Designing an antibody Fv against leucine-rich repeat-containing protein 57

The target is leucine-rich repeat-containing protein 57, and the sequence used here may be a single domain of it.

Target sequence: MMKSLSLNSNKISSLPDEIGSFLQAWAHYATWMFWTLSKNHIQAVPPEVASLQAIEINLNQNQISAVSPEVSRCPRLKVLRLQENCLELPSIPVSILTDSQVSLLSLEGNLFEVKNVRDMEGYDKYMERFTATKKKFI

Starting Fv: VH: QVQLVQSGAEVKKPGSSVKVSCKASGYTFTYIRIHWVRQAPGQGLEWIGWIIPAFDVTEYNEKFKGKATITADESTNTAYMELSSLRSEDTAVYYCARLAYGSPFSYWGQGTLVTVSS VL: DIQMTQSPSTLSASVGDRVTITCRSSQSLSSSRGIRFLEWYQQKPGKAPKLLIYKASSLGSGVPARFSGSGSGTEFTLTISSLQPDDFATYYCFQLYSSPKTFGQGTKVEVK

Co-folded model of the target and the binder:
Amino acid sequence: MMKSLSLNSNKISSLPDEIGSFLQAWAHYATWMFWTLSKNHIQAVPPEVASLQAIEINLNQNQISAVSPEVSRCPRLKVLRLQENCLELPSIPVSILTDSQVSLLSLEGNLFEVKNVRDMEGYDKYMERFTATKKKFI
Amino acid sequence: QVQLVQSGAEVKKPGSSVKVSCKASGYTFTYIRIHWVRQAPGQGLEWIGWIIPAFDVTEYNEKFKGKATITADESTNTAYMELSSLRSEDTAVYYCARLAYGSPFSYWGQGTLVTVSS
Amino acid sequence: DIQMTQSPSTLSASVGDRVTITCRSSQSLSSSRGIRFLEWYQQKPGKAPKLLIYKASSLGSGVPARFSGSGSGTEFTLTISSLQPDDFATYYCFQLYSSPKTFGQGTKVEVK
């Protein structure tokens, strides 16, 4: 059975502000494959996320306005969901497209048209990963 | 309690520059966009740009590129906006703000009047 | 650039009146997920703007219930159901969807 952590629909306002309590829990959950933090009040994806062994992190429906470039160093991250947040196009690190393993980056419902991501450096590299993964799951 | 406190009014001569400060307190300054907005006397509001302090990522209204430079100092929780080559039409009240987006809260500084006159 | 056009530019009203201010954008302000990046602000002379409405229809914190926002796509409305003395001010719509972020030109609500 795959291990997952679900903290969706909670009063979490910031991952950095709660890092102390999560560090104690993160040591226990660091190998967990699926993290669901949707429907909270998180305002940023901090660099400490790079220490997680997660395959999927769901941060949909938060208030995220900044994403650390260190996300590209996540060792196993394939799916990063950031739908319905407060991201502007310049606040998306190019390294997620060029240098990460992320094959599904969902960005719908932010402060830009998703088609504009096509003009970012590394989009073609990302699309190769996305296309390969999409065939795998239907 | 979230507060944005701006530096005091400035009177400047044409051709000079001014740097307006915006000190933030009561929240984690590092990852939250700070916007700058101006209002010329008797006029409406006009967006200048924003900064994300942690990553020094900025976005400017094209109209203000070359005029305004937005910076931040995380050690003092202070955002700055510098206006260069001042002209009389730069006379305005300048606000810093943390905008609402998806939250019920918007926080504005008290405004800084910059007057450019000879 | 998204143009924001408010109407009327000036509105004379009495305490107790229902006040409606409209804001029209040159492009849709709705995200692909239906989120509308439109805010309404109130401003009094010498004061910073105060948030009234975010996401087109959500009431800002501490804002009286007589204020409401509606609309989608390119047409948005701020309504004050029963005008109070504190409500004589200038009102701005503001789009956050696309850069440059743009305000409407403002609507002054003044005593009739």

The site is mostly loops, with acidic E84, E88 and E108 lying among nonpolar residues such as A66, P69, C86, P90 and L111. The heavy chain covers the surface around A44, S65 to P69 and C86 to P90, while the light chain mainly meets E84 and E108 to L111.

Binder residues carry H: or L: for the heavy or light chain, and target residues have no prefix. Numbering is sequential along each chain and follows no antibody scheme. All structures and binding outcomes here come from a structure prediction model, not from experiments. Each round modifies the template, meaning the best design so far.

1. H:E59Y replaces a CDR-H2 glutamate that sits close to the like-charged E88. The variant ranks far lower than the template. It cannot be placed reliably on the target, so there are no contacts to interpret. Perhaps a bulky ring fits poorly here, outweighing any relief from charge repulsion.

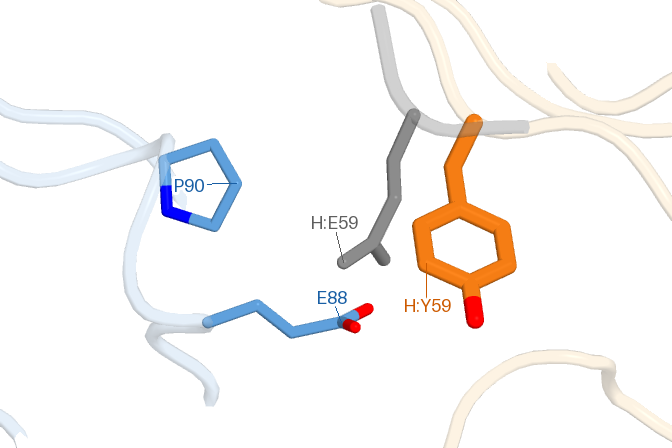
H:E59Y near E88 and P90, with the old side chain in gray, the new one in orange and target residues in blue. These views use one predicted model apiece and draw its polar contacts as dashes; only those that persist from model to model count as bonds in the text.

2. L:S31N alters a CDR-L1 serine that rests against G109. Predicted binding is essentially unchanged, and the template stays. The asparagine keeps that contact and adds a hydrogen bond to the G109 backbone. Such a bond may be worth little when both partners could bond to water instead.

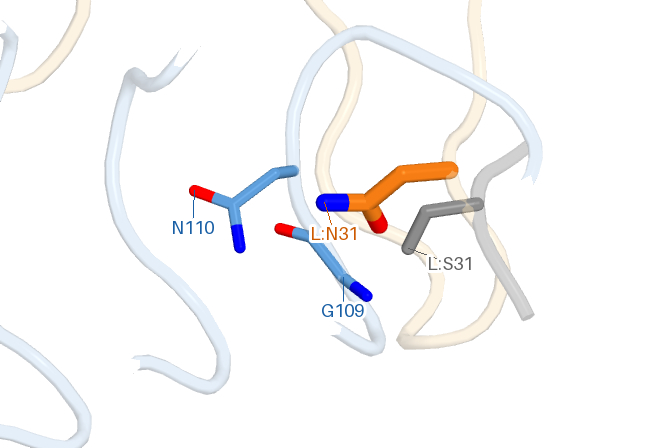
L:S31N beside G109 and N110.

3. H:I52S+L:Y97L changes a CDR-H2 isoleucine lying against A66 and a CDR-L3 tyrosine that grazes N110, L111 and E113. The calculation strongly disfavors the pair and gives no dependable binding geometry. Losing the nonpolar cover over A66 is a plausible cause, but either change could be responsible.

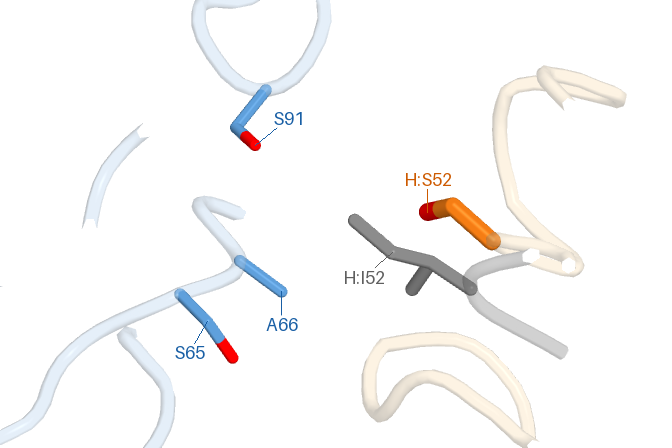
H:I52S with S65, A66 and S91.

4. H:Y101E swaps out the CDR-H3 tyrosine that contacts C86 and L111 and hydrogen bonds to E88. Predicted binding is sharply reduced, and the position of the Fv becomes uncertain. The likely problem is a carboxylate placed against a nonpolar patch, with an acidic target residue right beside it.

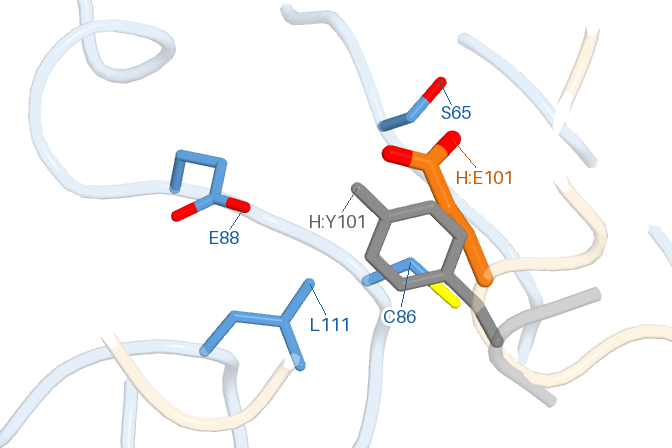
H:Y101E among S65, C86, E88 and L111.

5. H:E59P+L:S31A revisits the glutamate near E88 and the serine on G109. The pair ranks about level with the template and is not kept. The proline only brushes P90, the alanine has no stable contact, and CDR-L1 trades several contacts for others. Neither original side chain appears essential, which suggests that the trouble in round 1 lies with the incoming tyrosine.

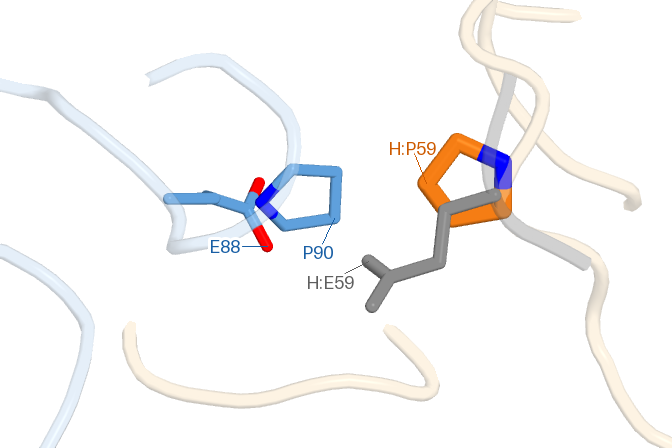
H:E59P near E88 and P90.

6. H:G102L adds a side chain at a CDR-H3 glycine that only skims Q63 and C86. Predicted binding is greatly improved, and this design becomes the template. The leucine settles against Q63, N85 and C86. Elsewhere L:Y97 gains contact with L111, while L:I35 leaves E84. The leucine probably fills space that glycine leaves empty, burying more surface next to H:Y101.

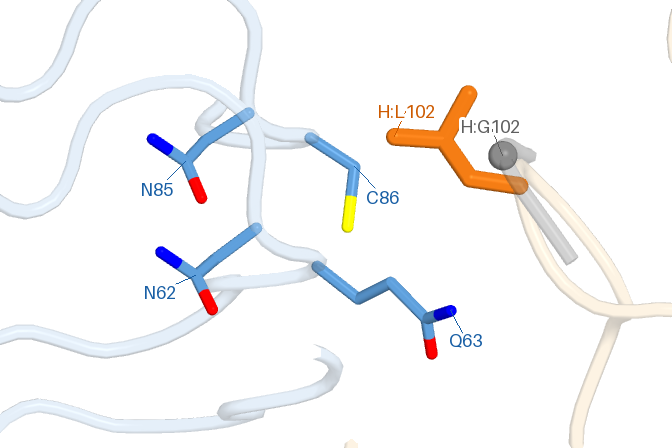
H:G102L with N62, Q63, N85 and C86.

7. L:R33N replaces a CDR-L1 arginine that forms a salt bridge with E84 and also touches E108 and G109. The calculation has no clear preference, so the arginine stays. Asparagine reaches the same residues and hydrogen bonds to E84, which suggests that a neutral polar group can stand in for the charge.

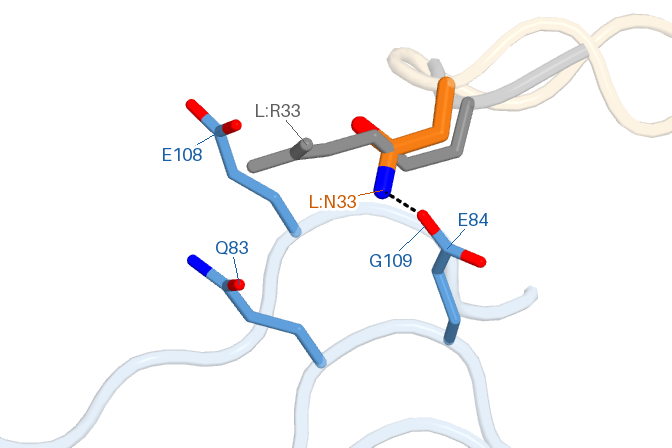
L:R33N with Q83, E84, E108 and G109.

8. H:F105S+L:I35T puts small polar residues at positions in CDR-H3 and CDR-L1 that make no consistent target contact in the template. The design ranks higher and becomes the template, with both changes joining H:G102L. Neither new residue engages the target, and H:L102 loses its contact with Q63, so the contacts do not explain the gain. An effect on loop shape is possible, from either change or both.

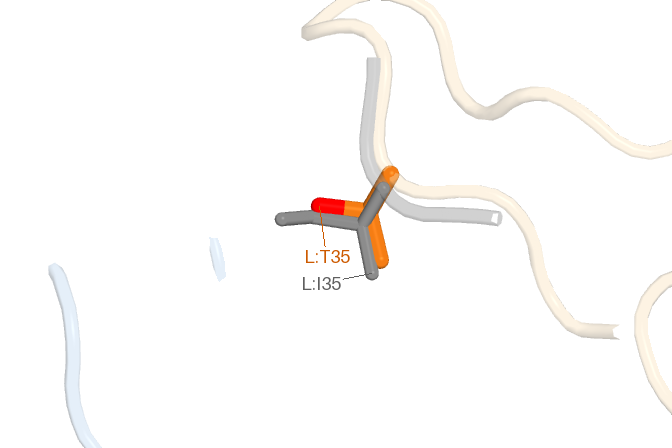
L:I35T, with no target residue near enough to be drawn.

9. H:L102R+L:S31D places charges where the leucine meets N85 and C86 and the serine meets G109. Predicted binding is about the same, and the template stands. The arginine keeps the leucine's contacts, reaches E84 and hydrogen bonds to the backbones of N85 and G109, while the aspartate stays on G109. Arginine's long aliphatic stem may substitute for leucine, although the two changes could also offset each other.

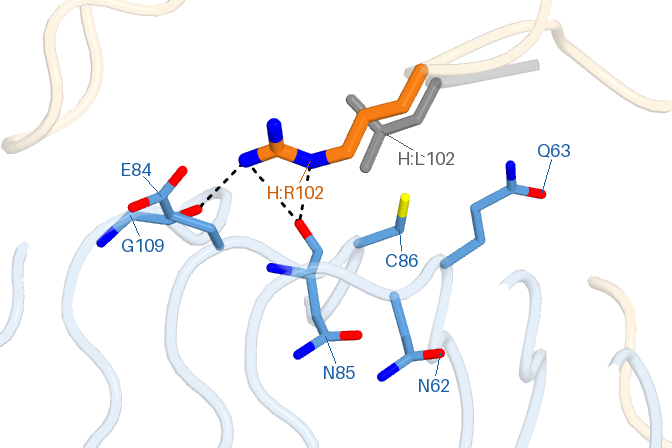
H:L102R with Q63, E84, N85, C86 and G109.

10. H:R33K+H:W50F makes two conservative swaps. The CDR-H1 arginine hydrogen bonds to the backbones of S65 and C86, and the CDR-H2 tryptophan lies across E88 and P90. Together the changes are predicted to impair binding. Lysine keeps the C86 bond and forms a salt bridge with E88 but drops the S65 bond, while phenylalanine no longer reaches P90. Either loss could account for the result.

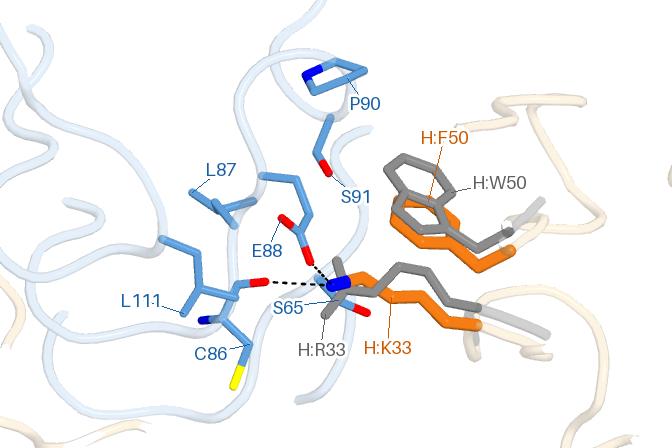
H:R33K+H:W50F with S65, C86, E88 and P90.

11. H:Y31D changes a CDR-H1 tyrosine that, in the current template, contacts E18, A44, P46 and P47 and bonds to S65 through its own backbone. The variant ranks lower. Aspartate retains the backbone bond and the A44 contact but loses the rest. A broad ring probably suits this proline-rich surface better than a short acid does, especially with E18 nearby.

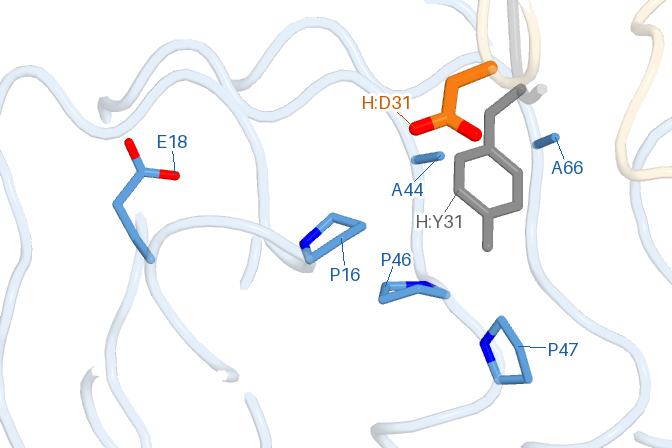
H:Y31D with E18, A44, P46 and P47.

12. H:F55V+H:L102E alters the CDR-H2 phenylalanine spanning A66 to P69 and the leucine on N85 and C86. Predicted binding is greatly reduced. Valine makes only glancing contact with V67 and P69, glutamate holds only C86, and neighboring H:Y101 comes away from C86. A negative charge near E84 is a reasonable suspect, but its effect cannot be separated from the loss of the ring.

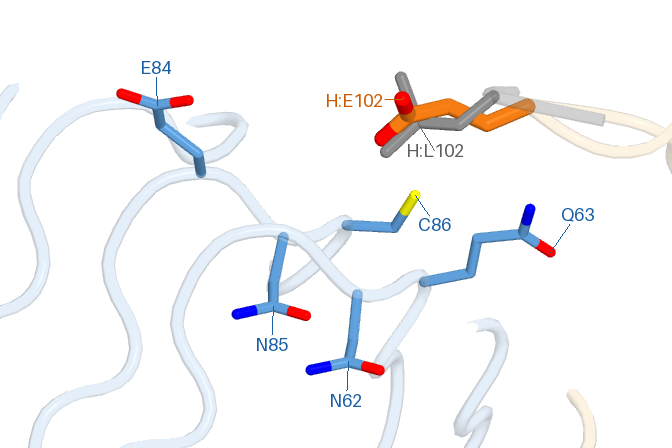
H:L102E with Q63, E84, N85 and C86.

13. H:Y101V returns to the tyrosine that sits on C86 and L111 and bonds to E88. It ranks roughly even with the template, which keeps its tyrosine. Valine preserves both nonpolar contacts without the hydrogen bond. Taken with round 4, this suggests that covering C86 and L111 matters more than having a ring or a hydroxyl.

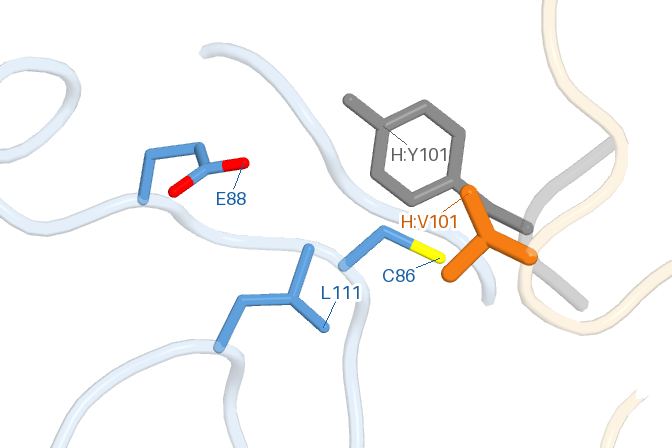
H:Y101V with C86, E88 and L111.

14. H:T28K+H:W50T replaces a CDR-H1 threonine at the fringe of E18 and the tryptophan over E88 and P90. The pair is strongly disfavored by the calculation. Neither new residue holds a contact with the target, and the backbone bond from H:Y31 to S65 disappears. Removing the tryptophan is the likelier cause given its larger footprint, though it is not tested alone.

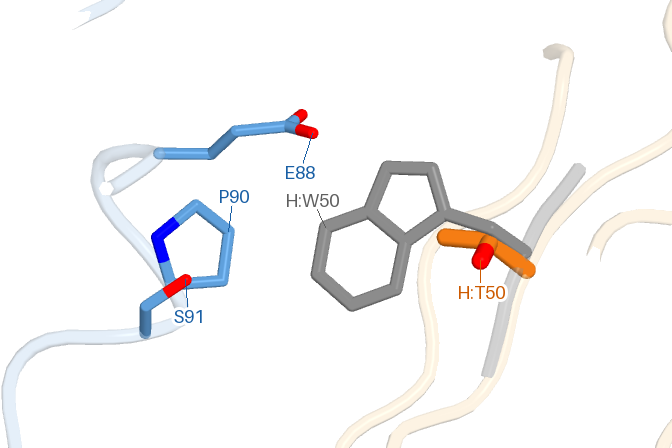
H:W50T with E88, P90 and S91.

15. H:Y31D+H:R33K combines changes to the tyrosine on E18, A44, P46 and P47 and the arginine that grips the S65 and C86 backbones. Predicted binding is reduced. Aspartate touches only A44, lysine contacts S65 and pairs with E88, and the backbone hydrogen bonds at both positions are gone. H:Y31D already ranks lower by itself, so the lysine's share is unclear, but its salt bridge does not rescue the design.

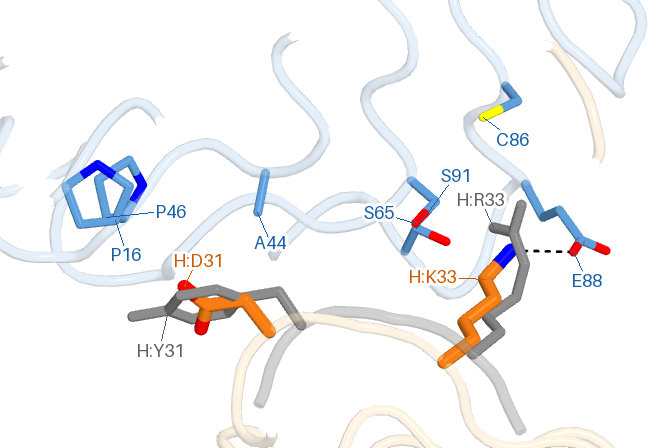
H:Y31D+H:R33K with A44, P46, S65, C86 and E88.

16. L:S32R lengthens a CDR-L1 serine that hydrogen bonds to the G109 backbone. The change is predicted to impair binding. Arginine trades that bond for a salt bridge with E108, while L:S31 loses G109, L:R33 loses its bond to Q83 and H:L102 loses N85. Making room for the long side chain seems to disturb more than the ion pair repays.

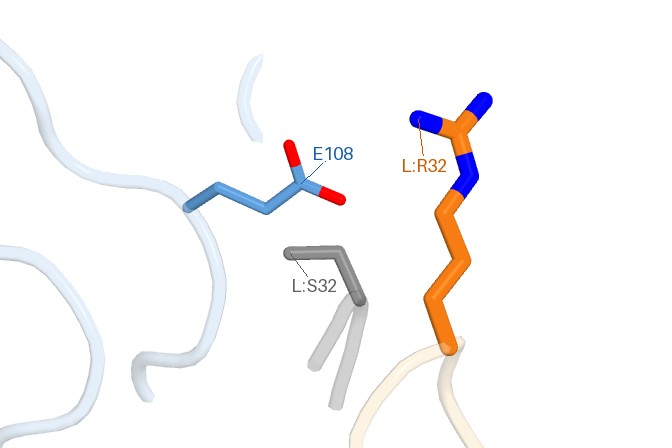
L:S32R near E108, with the old binder overlaid on the new pose.

17. H:F55I puts a branched aliphatic residue in place of the ring that runs along A66 to P69. Predicted binding is effectively unchanged, and the template is retained. Isoleucine contacts only P69, but H:Y31 picks up S68, H:R98 bonds to Q43 and H:L102 regains Q63. These adjustments may compensate, so the ring itself appears dispensable.

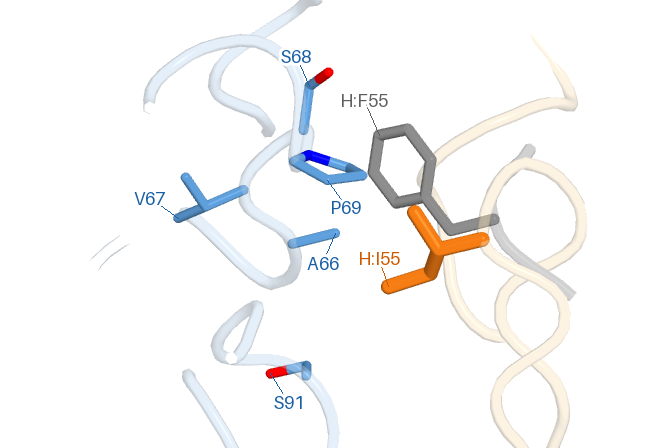
H:F55I with A66, V67, S68 and P69.

The best design overall is the template from round 8, H:G102L+H:F105S+L:I35T. It ranks far higher than the starting Fv, and its interface is predicted with moderate confidence.

Final Fv: VH: QVQLVQSGAEVKKPGSSVKVSCKASGYTFTYIRIHWVRQAPGQGLEWIGWIIPAFDVTEYNEKFKGKATITADESTNTAYMELSSLRSEDTAVYYCARLAYLSPSSYWGQGTLVTVSS VL: DIQMTQSPSTLSASVGDRVTITCRSSQSLSSSRGTRFLEWYQQKPGKAPKLLIYKASSLGSGVPARFSGSGSGTEFTLTISSLQPDDFATYYCFQLYSSPKTFGQGTKVEVK

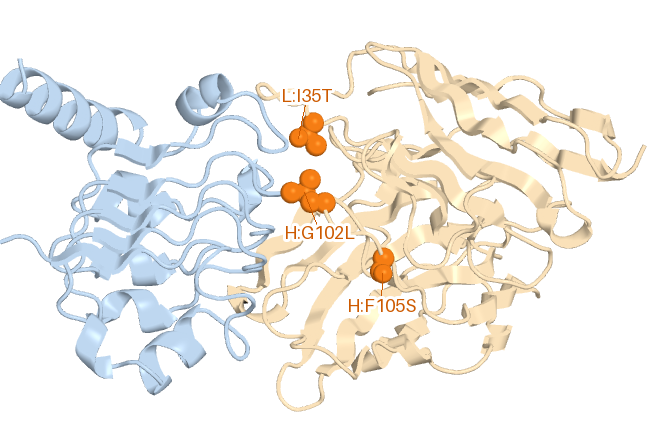
The whole final complex, with the target in pale blue, the binder in pale orange and the side chains that differ from the start as orange spheres.

For this target, the predictions favor a CDR-H3 that covers the patch formed by N85, C86 and L111. The clearest gain comes from leucine in place of glycine at H:102, where arginine is also tolerated in a paired change. H:101 needs nonpolar surface, which either tyrosine or valine supplies. Away from the direct contacts, H:S105 and L:T35 are favored as a pair.

Around that center, the calculation prefers keeping tyrosine at H:31 against A44, P46 and P47. It also appears to favor tryptophan at H:50 over E88 and P90, arginine at H:33 for the S65 and C86 backbones, and isoleucine at H:52 on A66, though that evidence comes only from combined changes. H:55 accepts phenylalanine or isoleucine. In the light chain, L:31 is permissive, L:33 takes arginine or asparagine, and L:32 does better as serine than as arginine.

The predictions argue against acidic residues at H:31, H:101 and possibly H:102, and against tyrosine at H:59. Although the site is acidic, no variant that adds a salt bridge ranks higher, so filling space and preserving nonpolar contacts and backbone hydrogen bonds is the better-supported route to improved predicted binding.